Client: What is the target, and where is the site?

Consultant: It is prefoldin subunit 1 from Micromonas. The site spans part of its N-terminal helix and its C-terminal helices and loops. All structures and outcomes here come from comparing computed models, not from measurement.

Client: The target sequence is: MAASEESDAMKQFKELQSKYIETTQRNKRLKDIVLKSKQDIHRAALTGTELSNLPEDIPCYEPVGRSFIREPVATIMSKLQDTVKKAGEEIEKAEGQSVHLQKVLNETETNIRELLAANPGLQEELMKNGYVQ

The starting nanobody, numbered sequentially along its chain, is: EVQLVESGGGLVQPGGSLRLSCAASGFTVYDYYMSWVRQAPGKGLEWVSYIPEKTDTTNYADSVKGRFTISRDNSKNTLYLQMNSLRAEDTASYYCARLEDIVTGRYVWGQGTLVTVSS

Structure prediction before any mutation:
Amino acid sequence: MAASEESDAMKQFKELQSKYIETTQRNKRLKDIVLKSKQDIHRAALTGTELSNLPEDIPCYEPVGRSFIREPVATIMSKLQDTVKKAGEEIEKAEGQSVHLQKVLNETETNIRELLAANPGLQEELMKNGYVQ
Amino acid sequence: EVQLVESGGGLVQPGGSLRLSCAASGFTVYDYYMSWVRQAPGKGLEWVSYIPEKTDTTNYADSVKGRFTISRDNSKNTLYLQMNSLRAEDTASYYCARLEDIVTGRYVWGQGTLVTVSS
């Protein structure tokens, strides 16, 4: 045999392990999105408070690419409100996806436990192939 | 905090018997997938027996079936390996192991107890 003869149980284990690792990484990325979006909301709220204390006719500048353009305070406040709304929607979407991914992780771990319980020979294969730490 | 301490190893003649003990602290043995694993001199690890969490179901490697018995005593929080009809090829360091992370295959290991089967 050019490669070691893998049992069907070992193939299933590798598929489940890969699924678990990939899903964990996806869930971590979703949690990072939530954190960043919460930071965006906080920053927008602080900026909005500072702008509300300024005279209406104060020139304000908004970045456009590598440059700035002059904008009314009311336009900047409206854009901050849009930022908060969009970040809130992003948080809801990411948290819903994360709940689903956590269920997938729990199911995958259960499937691995059942596979090990049903296949004593798999434990021996895992030992021989360095899957035990 | 979590500890596994094996004992009961020693020198025994072929055909003899030994009982290995694994005293556990920091966790309840019944709640975990527990294993006995051995390593013969100069060889790799070989699983011997395991008992899944919250069951009385026992599992054995073909090389020890009918000769070895895994059990646990929940009142003493201790895992046992009764070894009968010992052979020279059973000579190894025997480790008690608790499954920690089923996905990565990480276990908590004891320090091992040496069993030498020699005439």
């Amino acid at each position: 045999m050019a490669a070691s003869e893998e049992s069907d149980a070992m193939k299933q284990f590798k598929e489940l392990q890969s699924k678990y690792i990939e899903t964990t990484q996806r869930n971590k990325r979703l949690k990072d999105i939530v954190l960043k979006s919460k930071q965006d909301i906080h920053r927008a709220a602080l900026t909005g408070t500072e702008l509300s204390n300024l005279p209406e006719d104060i020139p304000c500048y908004e970045p456009v690419g590598r440059s700035f353009i002059r904008e009314p305070v009311a336009t900047i406040m409206s854009k901050l409100q849009d930022t908060v709304k969009k970040a809130g929607e992003e948080i809801e979407k990411a948290e819903g996806q994360s709940v689903h991914l956590q269920k997938v992780l729990n199911e995958t771990e259960t499937n691995i436990r059942e596979l090990l319980a049903a296949n004593p020979g798999l434990q021996e294969e895992l030992m021989k192939n360095g899957y035990v730490q | 905090e979590v500890q596994l301490v094996e004992s009961g190893g020693g020198l025994v003649q072929p055909g003899g018997s030994l009982r290995l003990s694994c005293a556990a602290s920091g966790f309840t043995v019944y709640d975990y997938y527990m294993s006995w694993v051995r390593q013969a001199p100069g060889k790799g690890l070989e699983w011997v027996s395991y008992i899944p969490e919250k069951t009385d179901t026992t599992n054995y490697a073909d090389s020890v079936k009918g000769r070895f018995t895994i059990s646990r005593d929940n009142s003493k929080n201790t895992l046992y390996l009764q070894m009968n009809s010992l052979r020279a090829e059973d000579t190894a360091s025997y480790y008690c192991a608790r499954l920690e992370d089923i996905v990565t295959g990480r276990y908590v290991w004891g320090q091992g107890t040496l069993v030498t089967v020699s005439s």

The first step changes binder glutamate 100 to aspartate, glycine 105 to alanine and arginine 106 to glutamate, all in CDR3. What happens?

Consultant: The starting design, our baseline, has no reliable placement on the target, and the predicted effect is negative. The variant cannot be placed either, so no contacts explain this.

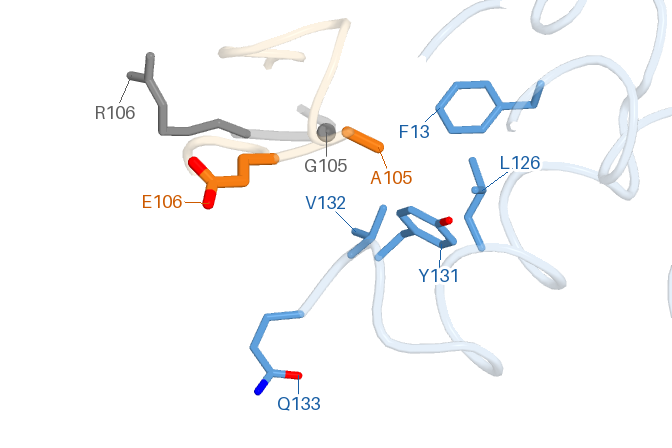
Glycine 105 to alanine and arginine 106 to glutamate (old gray, new orange), with target Phe13, Leu126 and Tyr131 (blue). Throughout, dashed lines are the polar contacts of just the one model drawn; the text counts only contacts that most of the models share.

Client: What about proline 52 to alanine and glutamate 53 to aspartate in CDR2, with glycine 105 to leucine?

Consultant: Predicted affinity rises, making this the baseline. Leu105 nestles against target Phe13, Leu126 and Tyr131, and its backbone hydrogen-bonds to that of target Gln133. Asp53 forms a salt bridge with target Arg113, while Ala52 grazes target Ala117. Covering the hydrophobic cluster probably helps, though no substitution is isolated.

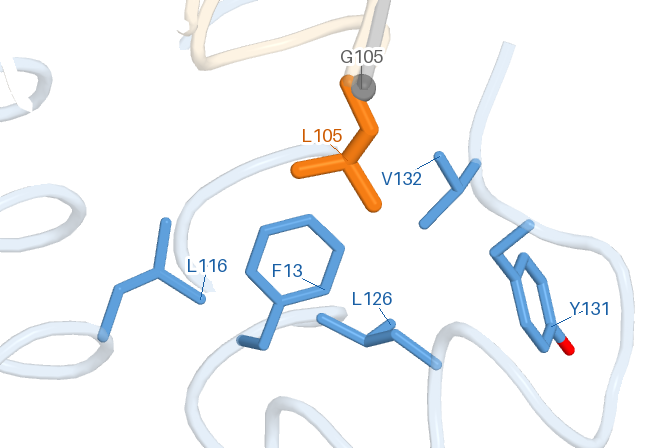
Glycine 105 to leucine, with target Phe13, Leu126 and Tyr131.

Client: Next come aspartate 53 to tryptophan, at that salt bridge, and threonine 57 to isoleucine, where CDR2 brushes target Ala117.

Consultant: The modelled interaction gets much stronger, and both substitutions carry forward. Trp53 lies against target Arg113 and Leu116, while Ile57 remains peripheral, suggesting that the broad ring suits this helix. Other contacts shift too: binder Tyr107 replaces binder Tyr33 in hydrogen-bonding to target Gln123.

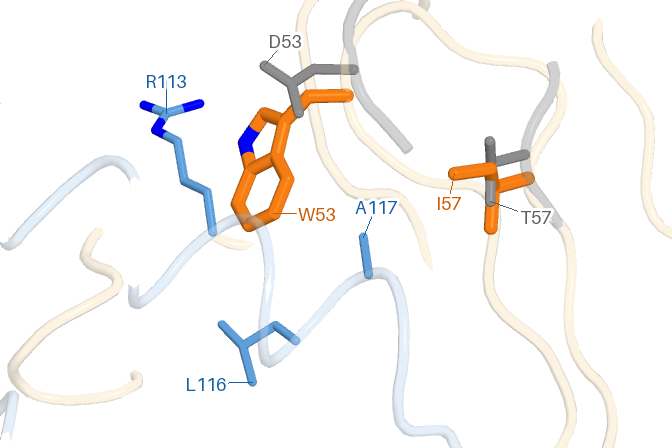
Aspartate 53 to tryptophan and threonine 57 to isoleucine, with target Arg113, Leu116 and Ala117.

Client: And tyrosine 50 to leucine with asparagine 59 to aspartate, in CDR2?

Consultant: Tyr50 hydrogen-bonds to the target backbone at Leu116 and Ala117 and contacts target Pro120 and Gln123; Asn59 rests on that same proline. Predicted affinity falls sharply, leaving no dependable pose, so the baseline stays. Leucine lacks the ring and hydroxyl, which may matter, as may the added charge.

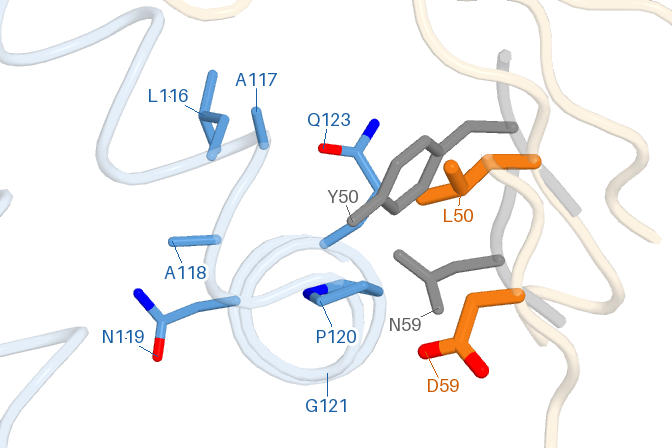
Tyrosine 50 to leucine and asparagine 59 to aspartate, with target Leu116, Ala117 and Pro120.

Client: Suppose asparagine 59 to aspartate comes with isoleucine 102 to serine and leucine 105 to glycine?

Consultant: Ile102, in CDR3, sits against target Glu109, Ile112 and Leu116, and Leu105 covers the hydrophobic cluster. This is a far poorer predicted binder, with no trustworthy placement. Stripping nonpolar side chains from both patches is a plausible cause.

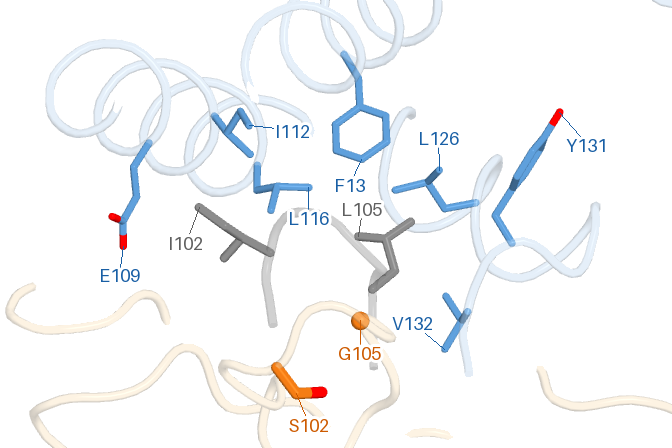
Leucine 105 to glycine and isoleucine 102 to serine, overlaid on the baseline pose, with target Phe13, Ile112 and Leu126.

Client: How about isoleucine 57 to valine, leucine 99 to phenylalanine and leucine 105 to aspartate?

Consultant: Unlike the well-packed Leu105, Ile57 and CDR3's Leu99 only skim the target, at Ala117 and Leu116 respectively. The predicted effect is strongly negative, and the pose becomes uncertain. Burying a charge in the cluster would probably be costly, although the other substitutions may contribute.

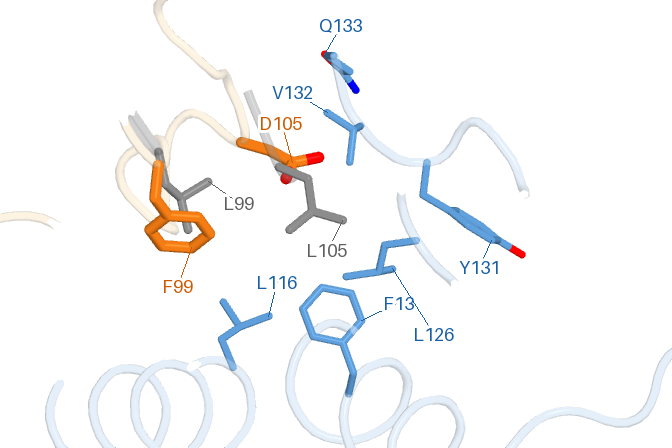
Leucine 105 to aspartate and leucine 99 to phenylalanine, overlaid on the baseline pose, with target Phe13, Leu116 and Leu126.

Client: Another step takes tyrosine 50 to valine, isoleucine 102 to leucine and leucine 105 to threonine, facing target Ala117, Ile112 and Phe13 respectively.

Consultant: The modelled interaction gets much weaker, and no clear arrangement emerges. Valine cannot supply tyrosine's side-chain hydrogen bonds, and threonine is smaller and more polar than leucine; either could be responsible.

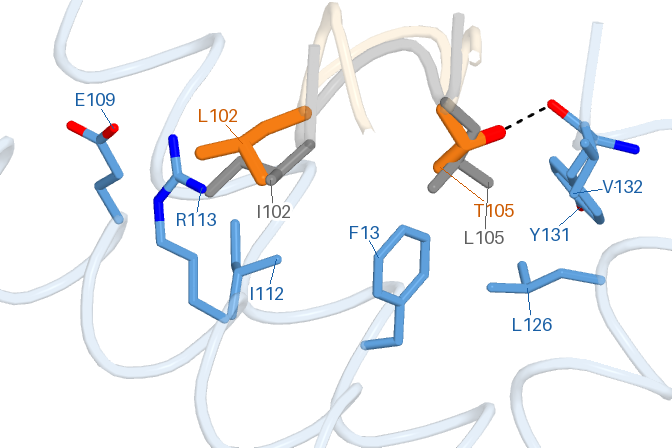
Leucine 105 to threonine and isoleucine 102 to leucine, with target Phe13, Ile112 and Leu126.

Client: What follows from tryptophan 53 to aspartate and lysine 54 to glycine?

Consultant: Trp53 covers target Arg113 and Leu116, while its neighbour Lys54 makes no lasting contact. Predicted affinity falls. Asp53 regains the salt bridge to target Arg113 but misses Leu116, so packing seems worth more here than charge pairing. Glycine may also loosen the loop.

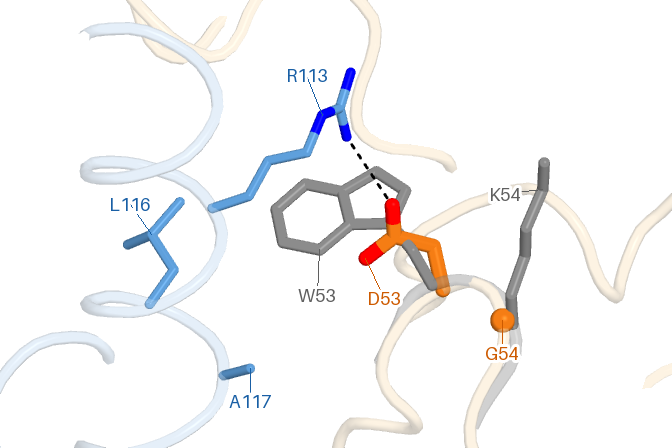
Tryptophan 53 to aspartate and lysine 54 to glycine, with target Arg113 and Leu116.

Client: And tyrosine 50 to phenylalanine, asparagine 59 to valine and tyrosine 107 to leucine?

Consultant: Tyr50 and Asn59 share target Pro120. Tyr107, in CDR3, hydrogen-bonds to target Gln123, touches target Val132 and pairs backbones with target Gln133. The result is a much poorer predicted binder that cannot be placed reliably. Both tyrosine hydroxyls disappear, so lost hydrogen bonds are a reasonable suspect.

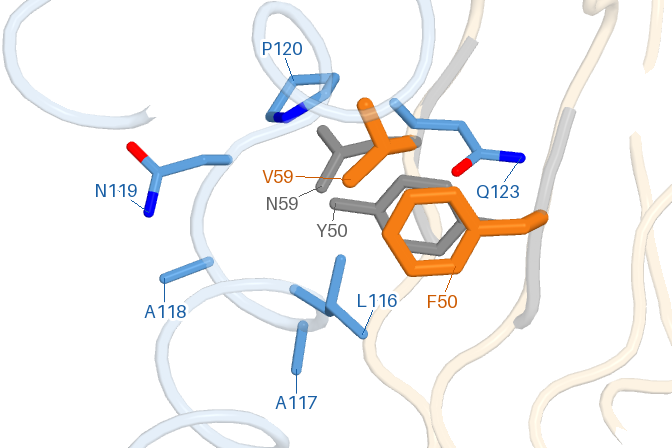
Tyrosine 50 to phenylalanine and asparagine 59 to valine, overlaid on the baseline pose, with target Ala117, Pro120 and Gln123.

Client: What of isoleucine 102 to valine with valine 103 to isoleucine?

Consultant: Ile102 meets target Glu109, Ile112 and Leu116; Val103 meets target Tyr20 and Ile21, with its backbone bonded to target Gln17. The predicted effect is positive, and this becomes the baseline. Val102 keeps the same partners, and Ile103 keeps all but Ile21. A subtly better fit is possible, but the contacts don't explain the gain.

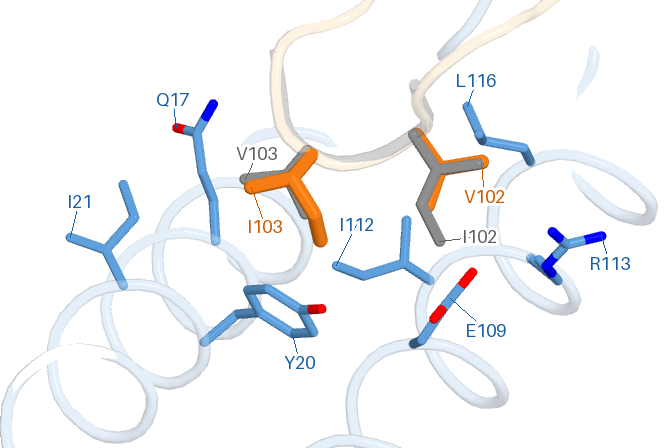
Isoleucine 102 to valine and valine 103 to isoleucine, with target Gln17, Tyr20 and Ile112.

Client: Then tyrosine 33 to glycine, in CDR1, with tyrosine 50 to histidine?

Consultant: Tyr33 leans on target Leu116 and Gln123, where Tyr50 also grips. Predicted affinity falls steeply. Gly33 has no stable contact, and His50 retains only target Gln123, without the bonds to the backbone. Together the substitutions probably hollow out this part of the interface.

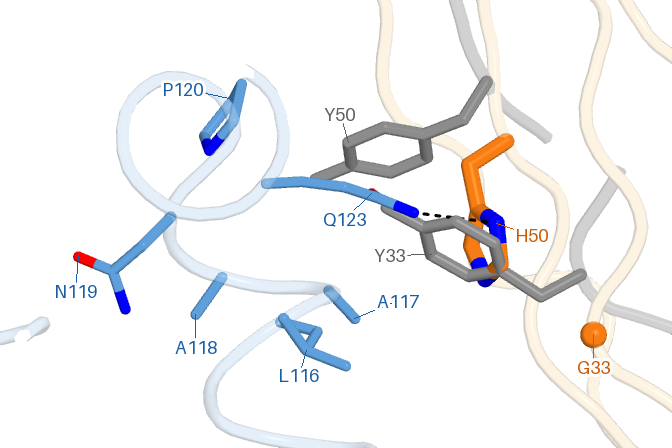
Tyrosine 50 to histidine and tyrosine 33 to glycine, with target Leu116, Ala117 and Gln123.

Client: How do alanine 52 to proline, against target Ala117, and leucine 105 to methionine, in the cluster, compare?

Consultant: Predicted affinity is essentially unchanged, so the baseline stands. Pro52 still meets target Ala117. Met105 keeps target Phe13, Leu126 and the backbone bond, trading target Tyr131 for Leu116. A flexible nonpolar chain apparently can stand in for leucine.

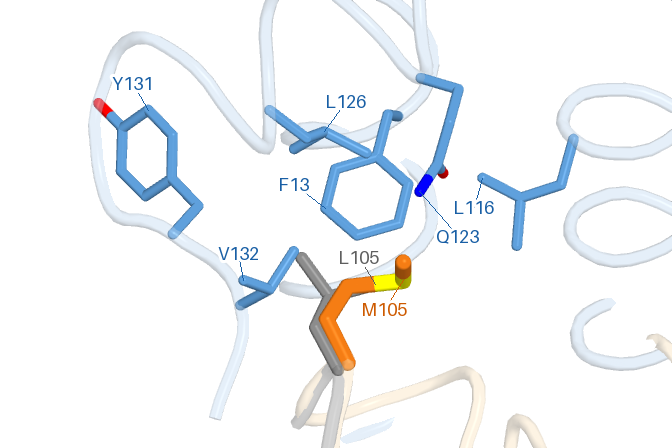
Leucine 105 to methionine, with target Phe13, Leu116 and Leu126.

Client: Consider tyrosine 50 to tryptophan, leucine 105 to phenylalanine and tyrosine 107 to arginine. Both tyrosines touch target Gln123, and the leucine sits in the cluster.

Consultant: The modelled interaction gets far weaker, with no credible pose. Larger rings may crowd the site, and arginine puts a charge where an aromatic ring sits, but these effects cannot be separated.

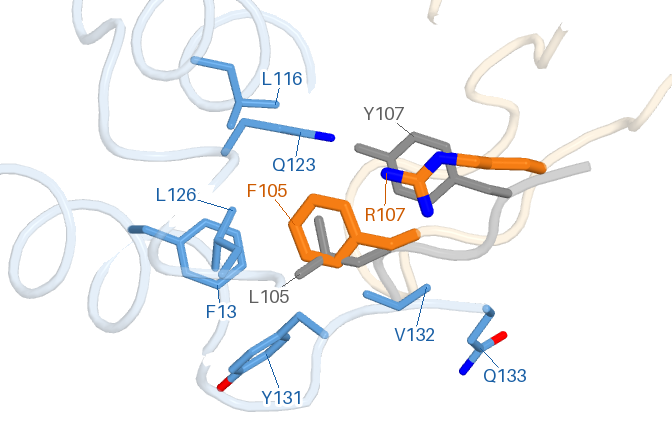
Leucine 105 to phenylalanine and tyrosine 107 to arginine, with target Phe13, Gln123 and Val132.

Client: What if leucine 105 to methionine accompanies threonine 104 to valine?

Consultant: Thr104, beside the cluster-bound leucine, hydrogen-bonds through its backbone to target Gln133. This is a poorer predicted binder. Val104 loses that bond and only brushes target Gln17, Tyr131 and Gln133, while Met105 stays in the cluster. Since methionine appears tolerated earlier, valine is the likelier cause, perhaps by shifting the loop.

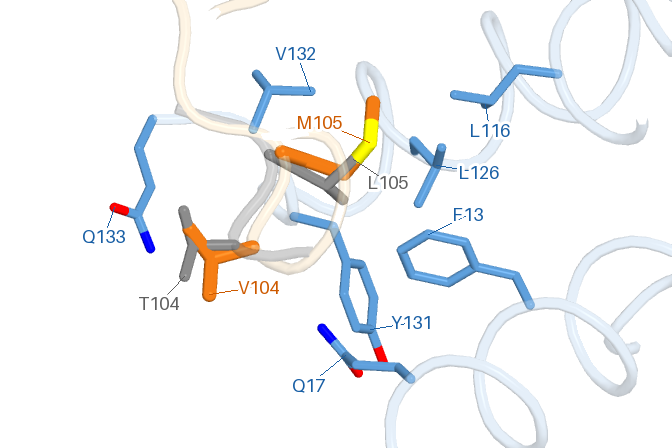
Leucine 105 to methionine and threonine 104 to valine, with target Phe13, Gln17 and Gln133.

Client: And leucine 105 to tryptophan with tyrosine 107 to glutamine, where both backbones pair with target Gln133?

Consultant: The predicted effect is strongly negative, and placement is unresolved. Tryptophan may be too bulky for the cluster, and glutamine offers no ring to target Val132.

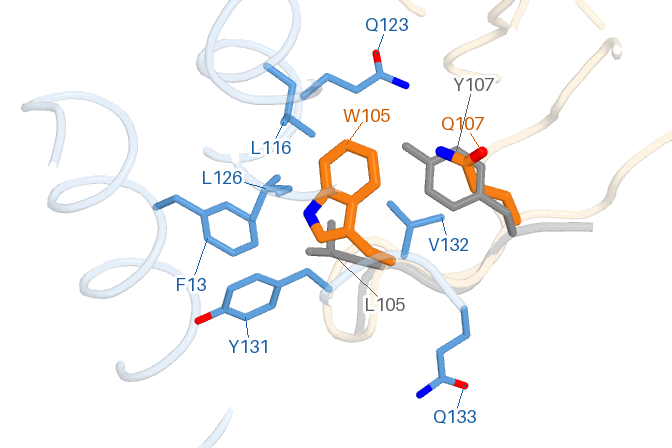
Leucine 105 to tryptophan and tyrosine 107 to glutamine, with target Phe13, Val132 and Gln133.

Client: Which design comes out best overall?

Consultant: The one carrying Ala52, Trp53, Ile57, Val102, Ile103 and Leu105, a far better predicted binder than the start, with a confidently modelled interface. Its sequence is: EVQLVESGGGLVQPGGSLRLSCAASGFTVYDYYMSWVRQAPGKGLEWVSYIAWKTDITNYADSVKGRFTISRDNSKNTLYLQMNSLRAEDTASYYCARLEDVITLRYVWGQGTLVTVSS

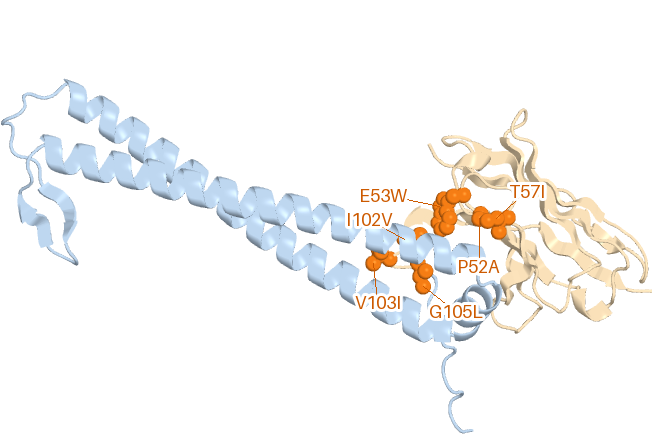
The whole final complex, target pale blue and binder pale orange, with side chains that differ from the start as orange spheres.

Client: So what does this target want from a binder?

Consultant: The predictions favor a medium-sized nonpolar side chain at binder position 105 against target Phe13 and Leu126, tryptophan at 53 over target Arg113, and branched nonpolar residues at 102 and 103. They favor keeping binder Tyr33, Tyr50 and Tyr107 around target Gln123, Asn59 on target Pro120, and Thr104 where CDR3 bonds to the target's tail. Binder framework residues Val37, Leu45, Trp47 and Trp109 surround target Met127, though no step tests them.

Mostly from combined substitutions, the predictions argue against tiny, polar, charged or aromatic residues at binder position 105, and against replacing those tyrosines, even with other rings.